Side chain substitutions in a minibinder against leucine-responsive regulatory protein

The surface this binder covers on leucine-responsive regulatory protein, a transcriptional regulator from Pseudomonadota, consists of an exposed strand edge, the loop that follows it and a largely hydrophobic helical face alongside. All the structures here are models, and every effect on binding is a computed estimate that has not been tested by experiment.

The target sequence: MARPALNRSDRRILEILQGDGRLTNLELAERVSLSPSACLRRVRALEEAGVIRRYAAIVDPGKVGLGLRAFVTVKLEKRGRMPTDVFTKAVQDWPEVVGCHSTTGDMDYLLRVHVEDLEHFSRFVMDSLLKHPGVLDVKSSFVLEEVKETTALPLAHLGT

The starting binder, 87 residues long: GEKAKASLFMDWNPDKFEESLKHIVEFFELNKDTKGLDKAQQAILLLLMFMKYAGMKDKEYIEILRKAAEEFDPKNRKKAEKLLDEL

Here is the predicted structure of the unmutated complex.
């Protein structure tokens, strides 16, 4: 993958913004020891290069009534023509699925699922997943405890 | 302890239902005194819902799940009894 050229201040800007994206430019500039204008230029450069993809609120699922979280693995039929594009298109329309990744191993996709409760989960699996053409197997792993959750990526490899 | 941190999963393949049933019931038995208890009861409720969906009426499975449900919290026991009556 091509990587944009990132300077020493860029790493620090990313570290700070991953923790608090609502900082003013003045506050950010102070923390990274840049003038406000230099800081703004670097932030704009990171945004333009796509290094900062977007800003979004992080919502607590429990406080908005999404009380059940599961990881669901799916195996698709592979005979004849691959139905992969049909499945991945359908996933885009399932609001219960907040993440979907193609993975190695016995199963083809790993889905991250947030639902209100058991009844909602059963409807999702039985009415959407199990009925989708080409789905051979579905397995659910229920989250018992959220031990660690962060959106912050580790950046130590970028150096100083 | 250590048993309280065993994973909780369900395989939605009817041919592997007995494996899922045994796993989930074992998890329930091991987690009666842990924060996993409610999730274990919910997983047994899912087994019952899946039996209805898949048309499974095996008396052995029903008996195992009925016995587990007798030990549920009152709210979850009522849900389990309703599902069992529908099988």
């Amino acid at each position: 993958m091509a990587r944009p050229a990132l300077n020493r201040s860029d790493r620090r800007i990313l570290e700070i913004l991953q923790g608090d994206g609502r900082l003013t430019n003045l506050e950010l500039a102070e923390r990274v020891s840049l003038s406000p204008s230099a800081c703004l230029r670097r932030v704009r450069a990171l945004e333009e290069a796509g290094v900062i993809r977007r800003y979004a609120a992080i919502v607590d699922p429990g406080k908005v009534g999404l009380g059940l979280r599961a990881f669901v693995t799916v195996k698709l039929e592979k005979r004849g023509r691959m139905p992969t594009d049909v499945f991945t298109k359908a996933v885009q329309d399932w609001p219960e699925v907040v993440g979907c990744h193609s993975t190695t191993g016995d199963m083809d996709y790993l889905l991250r699922v947030h639902v209100e409760d058991l009844e909602h989960f059963s409807r999702f699996v039985m009415d959407s997943l199990l009925k989708h053409p080409g789905v051979l197997d579905v397995k659910s792993s229920f989250v018992l405890e959220e031990v660690k959750e962060t959106t912050a990526l580790p950046l130590a490899h970028l150096g100083t | 302890g250590e048993k309280a941190k065993a994973s909780l999963f369900m395989d939605w393949n009817p041919d592997k239902f007995e494996e899922s049933l045994k796993h989930i019931v074992e998890f329930f038995e091991l987690n009666k005194d842990t924060k996993g208890l409610d999730k274990a009861q919910q997983a047994i409720l899912l087994l019952l819902m899946f039996m209805k969906y898949a048309g499974m009426k095996d008396k052995e499975y029903i008996e195992i799940l009925r016995k587990a449900a007798e030990e549920f919290d009152p709210k979850n026991r009522k849900k389990a009894e309703k599902l069992l009556d529908e099988l």

The binder lays its first strand along the target's, with backbone hydrogen bonds from its Leu8 and Met10 to target Phe142 and Ser140. Just past that strand, binder Trp12 sits among target Phe121, Val125, Met126, Leu130 and Val138. The binder's second helix covers the helical face from Leu118 to Leu130. Each mutant is made from and compared with the baseline, meaning the best design so far.

With threonine in place of Phe50, on the binder's second helix, predicted binding is greatly reduced. Phe50 rests against target Met126, whereas the mutant cannot be placed on the target with any confidence. A small, polar, beta-branched residue is a poor replacement for an aromatic ring in a helix, so the damage may involve the binder's own packing as well as the contact. Phe50 stays.

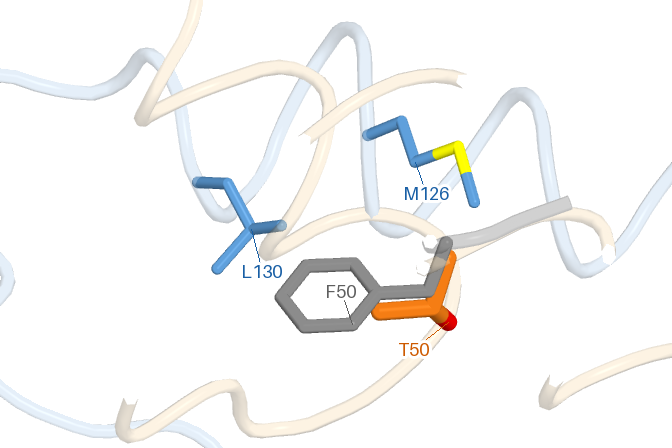
Threonine in place of Phe50, overlaid on the baseline pose, with the old side chain in gray, the new one in orange and target Met126 and Leu130 in blue. Each close-up shows one of several predicted models, with close polar atoms joined by dashes; the text follows the consensus of the predictions, so the two can differ.

Alanine in place of Phe9, together with threonine in place of Asp11, leaves predicted binding essentially unchanged. Both lie on the binder's strand, where either residue at position 9 only grazes target Ser140 and Ser141. Asp11 forms a salt bridge with target Lys139 but sits near the like charge of target Asp137, and threonine exchanges both for a hydrogen bond to Asp137. Some neighboring packing shifts too. Gains and losses may cancel, although the two substitutions cannot be judged separately. Neither is kept.

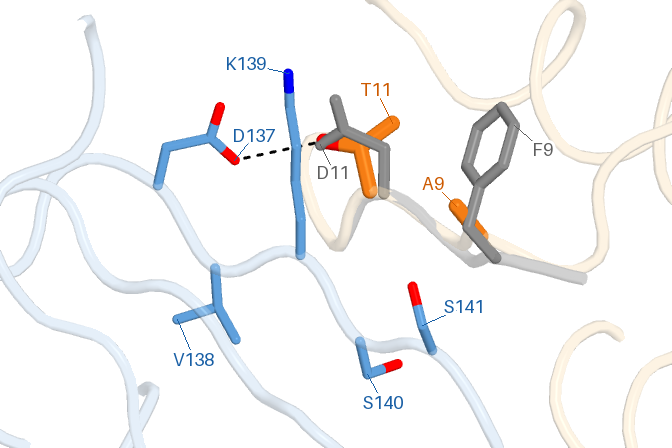
Alanine in place of Phe9 and threonine in place of Asp11, beside the target strand from Asp137 to Ser141.

The mutant with methionine in place of Leu45 performs about as well as the baseline in silico. The leucine, on the second helix, touches target Leu118, while methionine finds no lasting partner. Binder Leu46 also loses some packing, and binder Gln42 gains a hydrogen bond to the backbone of Leu118. The contact from position 45 appears dispensable, and the baseline stands.

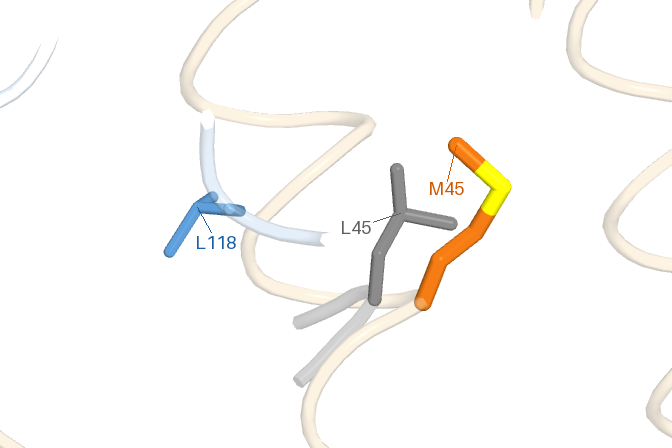
Methionine in place of Leu45, near target Leu118.

Phenylalanine in place of Tyr53 is about equal by the score. Either ring reaches from the second helix to target Met126 and Leu130, which suggests that the hydroxyl adds little against these nonpolar side chains. The tyrosine is retained.

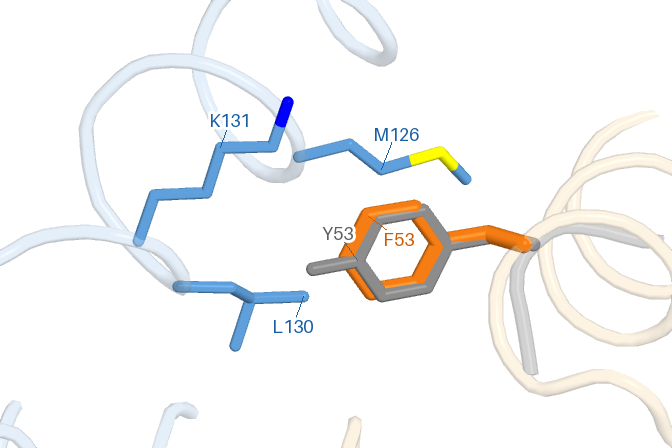
Phenylalanine in place of Tyr53, with target Met126, Leu130 and Lys131.

Asparagine in place of Met10 makes the design far less likely to bind, by the model. Met10 pairs through its backbone with target Ser140, and the mutant yields no reliable bound arrangement. Asparagine has the same backbone groups, so that contact alone does not explain the result. Its low preference for strands, or the loss of hydrophobic bulk, could unsettle the pairing. Methionine remains.

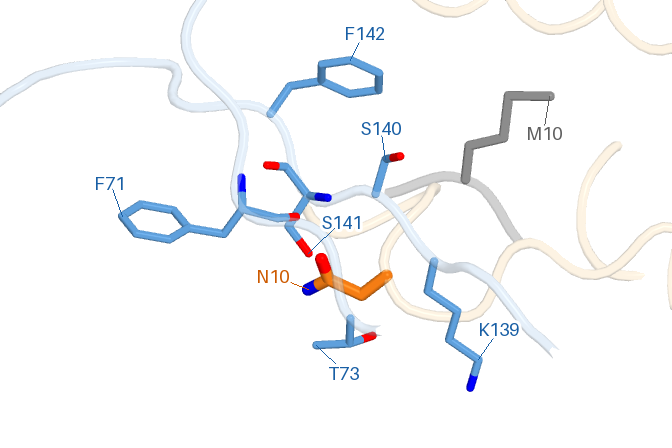
Asparagine in place of Met10, overlaid on the baseline pose, with target Phe71, Thr73 and Lys139 through Phe142.

With tyrosine in place of Gly36, the mutant outperforms the baseline in silico. The glycine, in the loop before the binder's second helix, makes no consistent contact with the target. Tyrosine lies against target Leu144 and hydrogen bonds to Glu145. A ring with a polar tip plausibly suits a loop where a hydrophobic residue adjoins an acidic one. Tyr36 becomes part of the baseline.

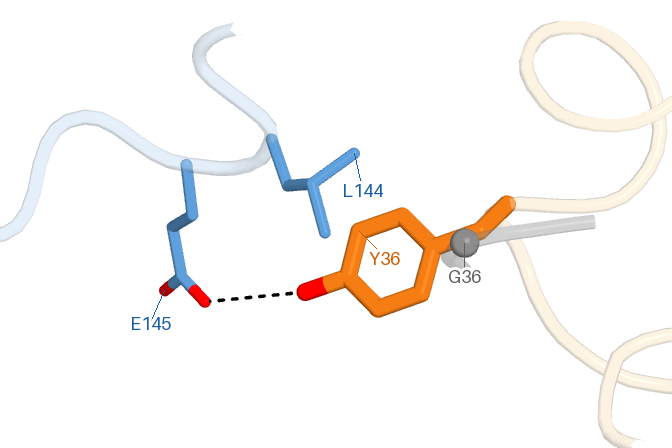
Tyrosine in place of Gly36, with target Leu144 and Glu145.

Tryptophan in place of Met49 gives stronger predicted binding. In the current baseline this second-helix methionine only brushes target Leu118, Ser122 and Met126, whereas the larger indole settles against Glu119 and Ser122. Elsewhere, binder Trp12 picks up target Ser122, binder Gln42 bonds to the backbone of Leu118, and binder Phe50 loses its contact with Met126. Fuller coverage of the target helix is the likely benefit, and Trp49 is carried forward. The result also suggests that Phe50 matters for something beyond touching Met126.

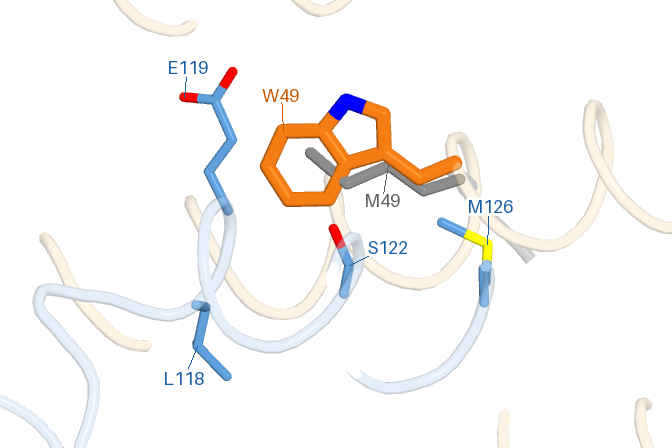
Tryptophan in place of Met49, with target Leu118, Glu119, Ser122 and Met126.

Putting phenylalanine in place of Met10 makes no appreciable difference to predicted binding. The backbone hydrogen bond to target Ser140 persists. Taken with the asparagine mutant, this suggests that the position needs a hydrophobic residue comfortable in a strand, with some freedom of shape. The baseline keeps Met10.

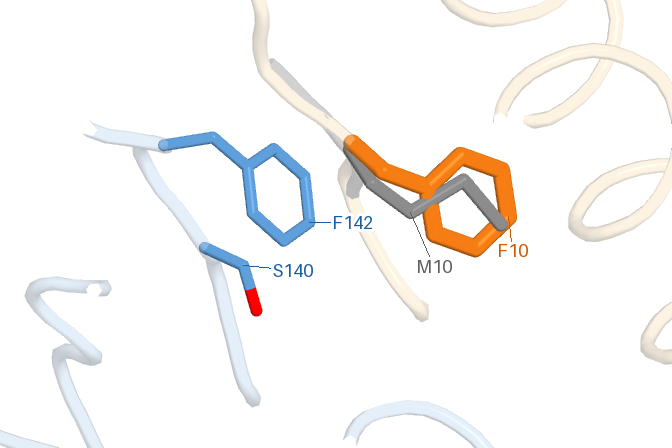
Phenylalanine in place of Met10, with target Ser140 and Phe142.

A mutant carrying arginine in place of Trp49 is about as likely to bind as the baseline, by the model. Arginine still leans on target Glu119, although the packing on Ser122 goes, as do the hydrogen bond from binder Gln42 and a salt bridge from binder Lys79 to Glu119. A positive charge near that glutamate may compensate. Tryptophan and arginine both reach Glu119 where methionine does not, which may be what counts here. Trp49 is kept.

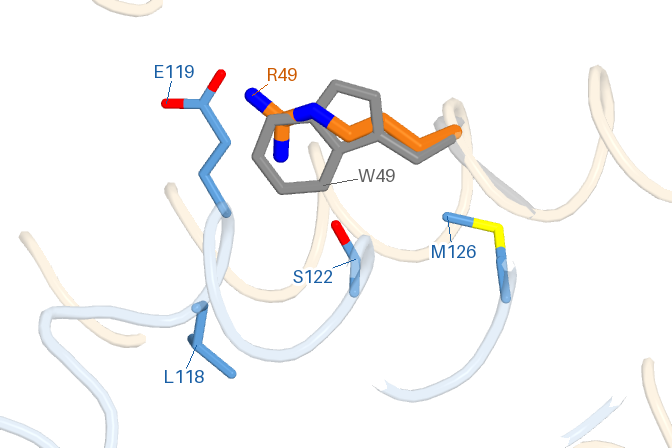
Arginine in place of Trp49, with target Leu118, Glu119, Ser122 and Met126.

Leucine in place of Lys39, combined with methionine in place of Leu46, is superior by the score. Both positions are on the second helix. In the baseline, Lys39 only skims several target residues, including Leu68, Leu118 and Leu144, and Leu46 has just a light touch on Leu118 and Phe142. Afterward, Leu39 presses on Leu118 and Met46 on both Leu118 and Phe142, although binder Leu8 loses contact with Leu144. Removing a charge and adding a longer, flexible nonpolar chain probably gives a closer fit to this greasy patch. Neither substitution is tested alone, so the credit belongs to the pair, and both enter the baseline.

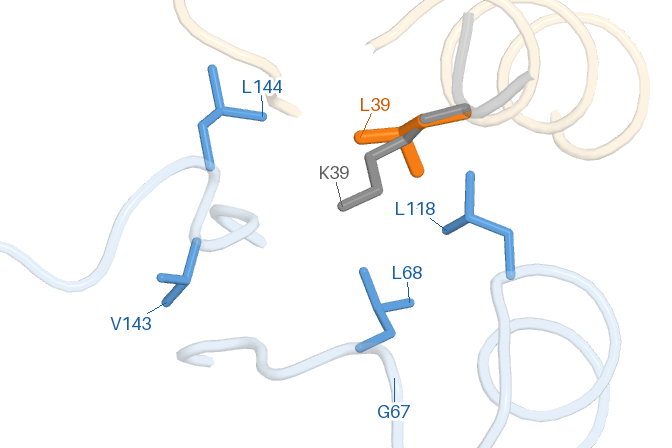
Leucine in place of Lys39, with target Gly67, Leu68, Leu118, Val143 and Leu144.

With asparagine in place of Gln42, predicted binding holds steady. The shorter amide still touches target Leu118 from the second helix but no longer hydrogen bonds to its backbone. That bond seems to be worth little, perhaps because water can satisfy the same groups. Gln42 stays.

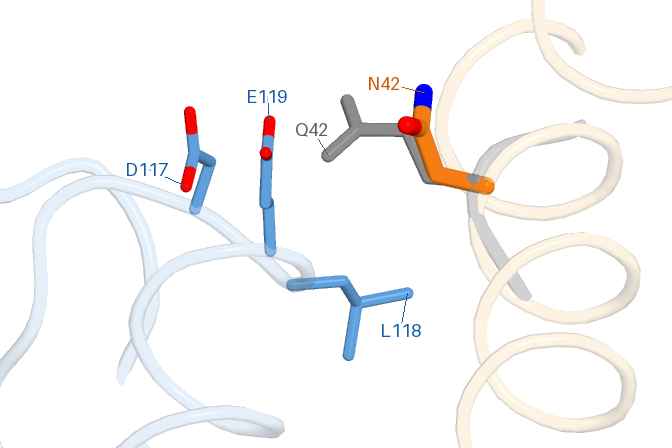
Asparagine in place of Gln42, with target Asp117, Leu118 and Glu119.

Lysine in place of Asp85 comes out level with the baseline in silico. Neither residue engages the target from this spot on the binder's fourth helix, which probably explains why even a charge reversal is tolerated. It is not adopted.

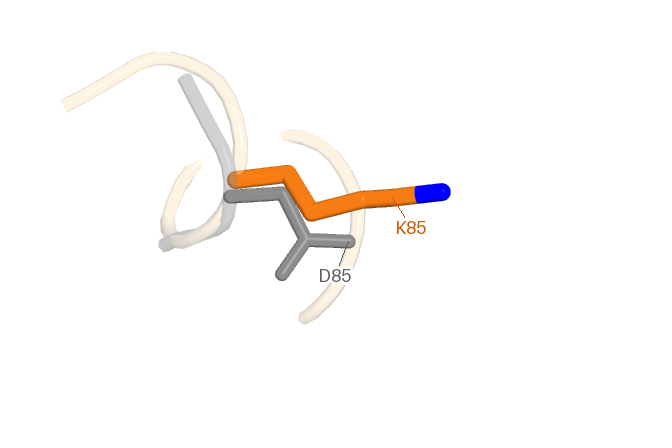
Lysine in place of Asp85, with no target residue near enough to be drawn.

Methionine in place of Trp12 is far inferior by the score. From its loop, the tryptophan contacts target Phe121, Ser122, Val125, Met126, Leu130 and Val138, and it hydrogen bonds to Ser140. Methionine preserves a backbone bond to Val138 and the packing on Val125, Leu130 and Val138, but gives up the rest. New contacts from binder Met46 and Phe50 do not rescue it. Hydrophobicity alone appears insufficient for this pocket, and Trp12 is retained.

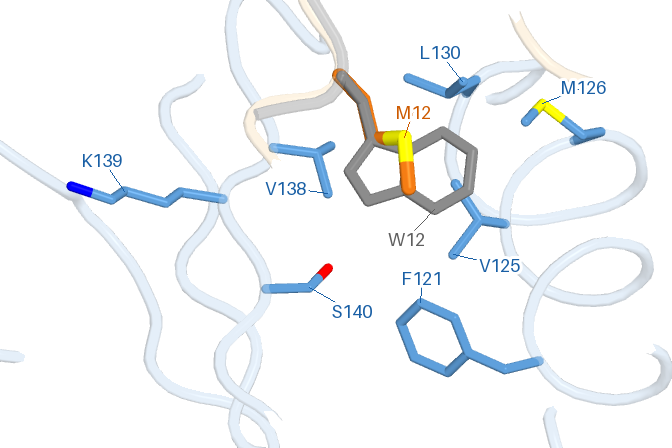
Methionine in place of Trp12, among target Phe121, Val125, Met126, Leu130, Val138 and Ser140.

Asparagine in place of Trp12 also underperforms in silico. Of the tryptophan's contacts, only the packing on target Leu130 and the backbone bond to Val138 survive. The loss is plain but smaller than with methionine, an order that packing does not explain. A new salt bridge between binder Lys16 and target Asp137 may offset part of it. Both mutants point to the value of the full indole, and the baseline is unaltered.

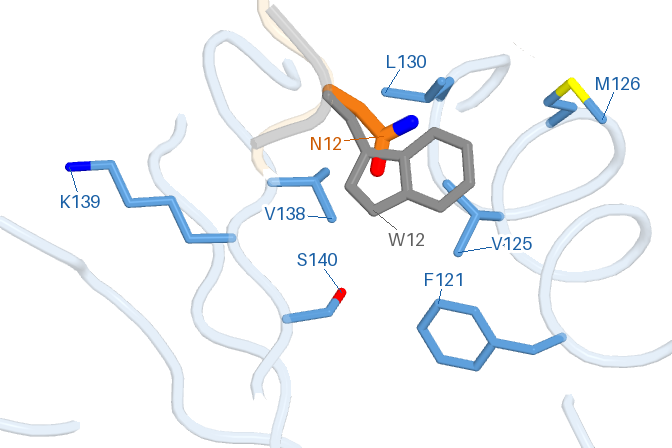
Asparagine in place of Trp12, among target Phe121, Val125, Met126, Leu130, Val138 and Ser140.

Tyrosine in place of Asp11 leaves predicted binding much the same. Both residues lie against target Lys139 in these models. Since aspartate, tyrosine and, in a double mutant, threonine all fare alike, this strand position does not seem to need a negative charge. Asp11 remains.

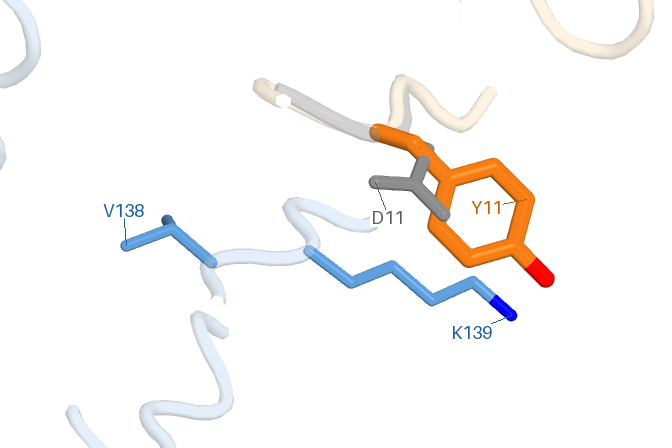
Tyrosine in place of Asp11, with target Val138 and Lys139.

The best design overall has tyrosine in place of Gly36, leucine in place of Lys39, methionine in place of Leu46 and tryptophan in place of Met49. Its predicted binding is far stronger than that of the starting binder, and its interface is modeled with confidence.

Its sequence: GEKAKASLFMDWNPDKFEESLKHIVEFFELNKDTKYLDLAQQAILMLLWFMKYAGMKDKEYIEILRKAAEEFDPKNRKKAEKLLDEL

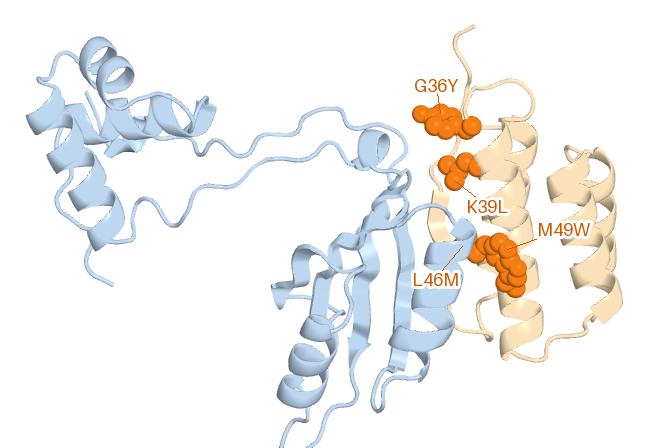
The whole final complex, with the target in pale blue, the binder in pale orange and the side chains that differ from the start as orange spheres.

Against this target, the predictions favor a binder that pairs its backbone with the strand edge at Val138, Ser140 and Phe142 and fills the adjoining pocket with tryptophan at binder position 12. Binder position 10 does well with a large hydrophobic residue such as methionine or phenylalanine. On the second helix, the models prefer leucine at 39 together with methionine at 46 against the target's Leu118 and Phe142 patch, phenylalanine at 50, and a side chain at 49 long enough to reach target Glu119. Either aromatic ring tried serves at 53, and tyrosine at 36 extends the interface onto the target loop around Leu144.

The predictions argue against replacing Trp12 with something smaller, or putting a small polar residue at binder position 10 or 50. The substitutions tried at binder positions 9, 11, 42, 45 and 85 make little computed difference, so those look like the safer places to vary the sequence.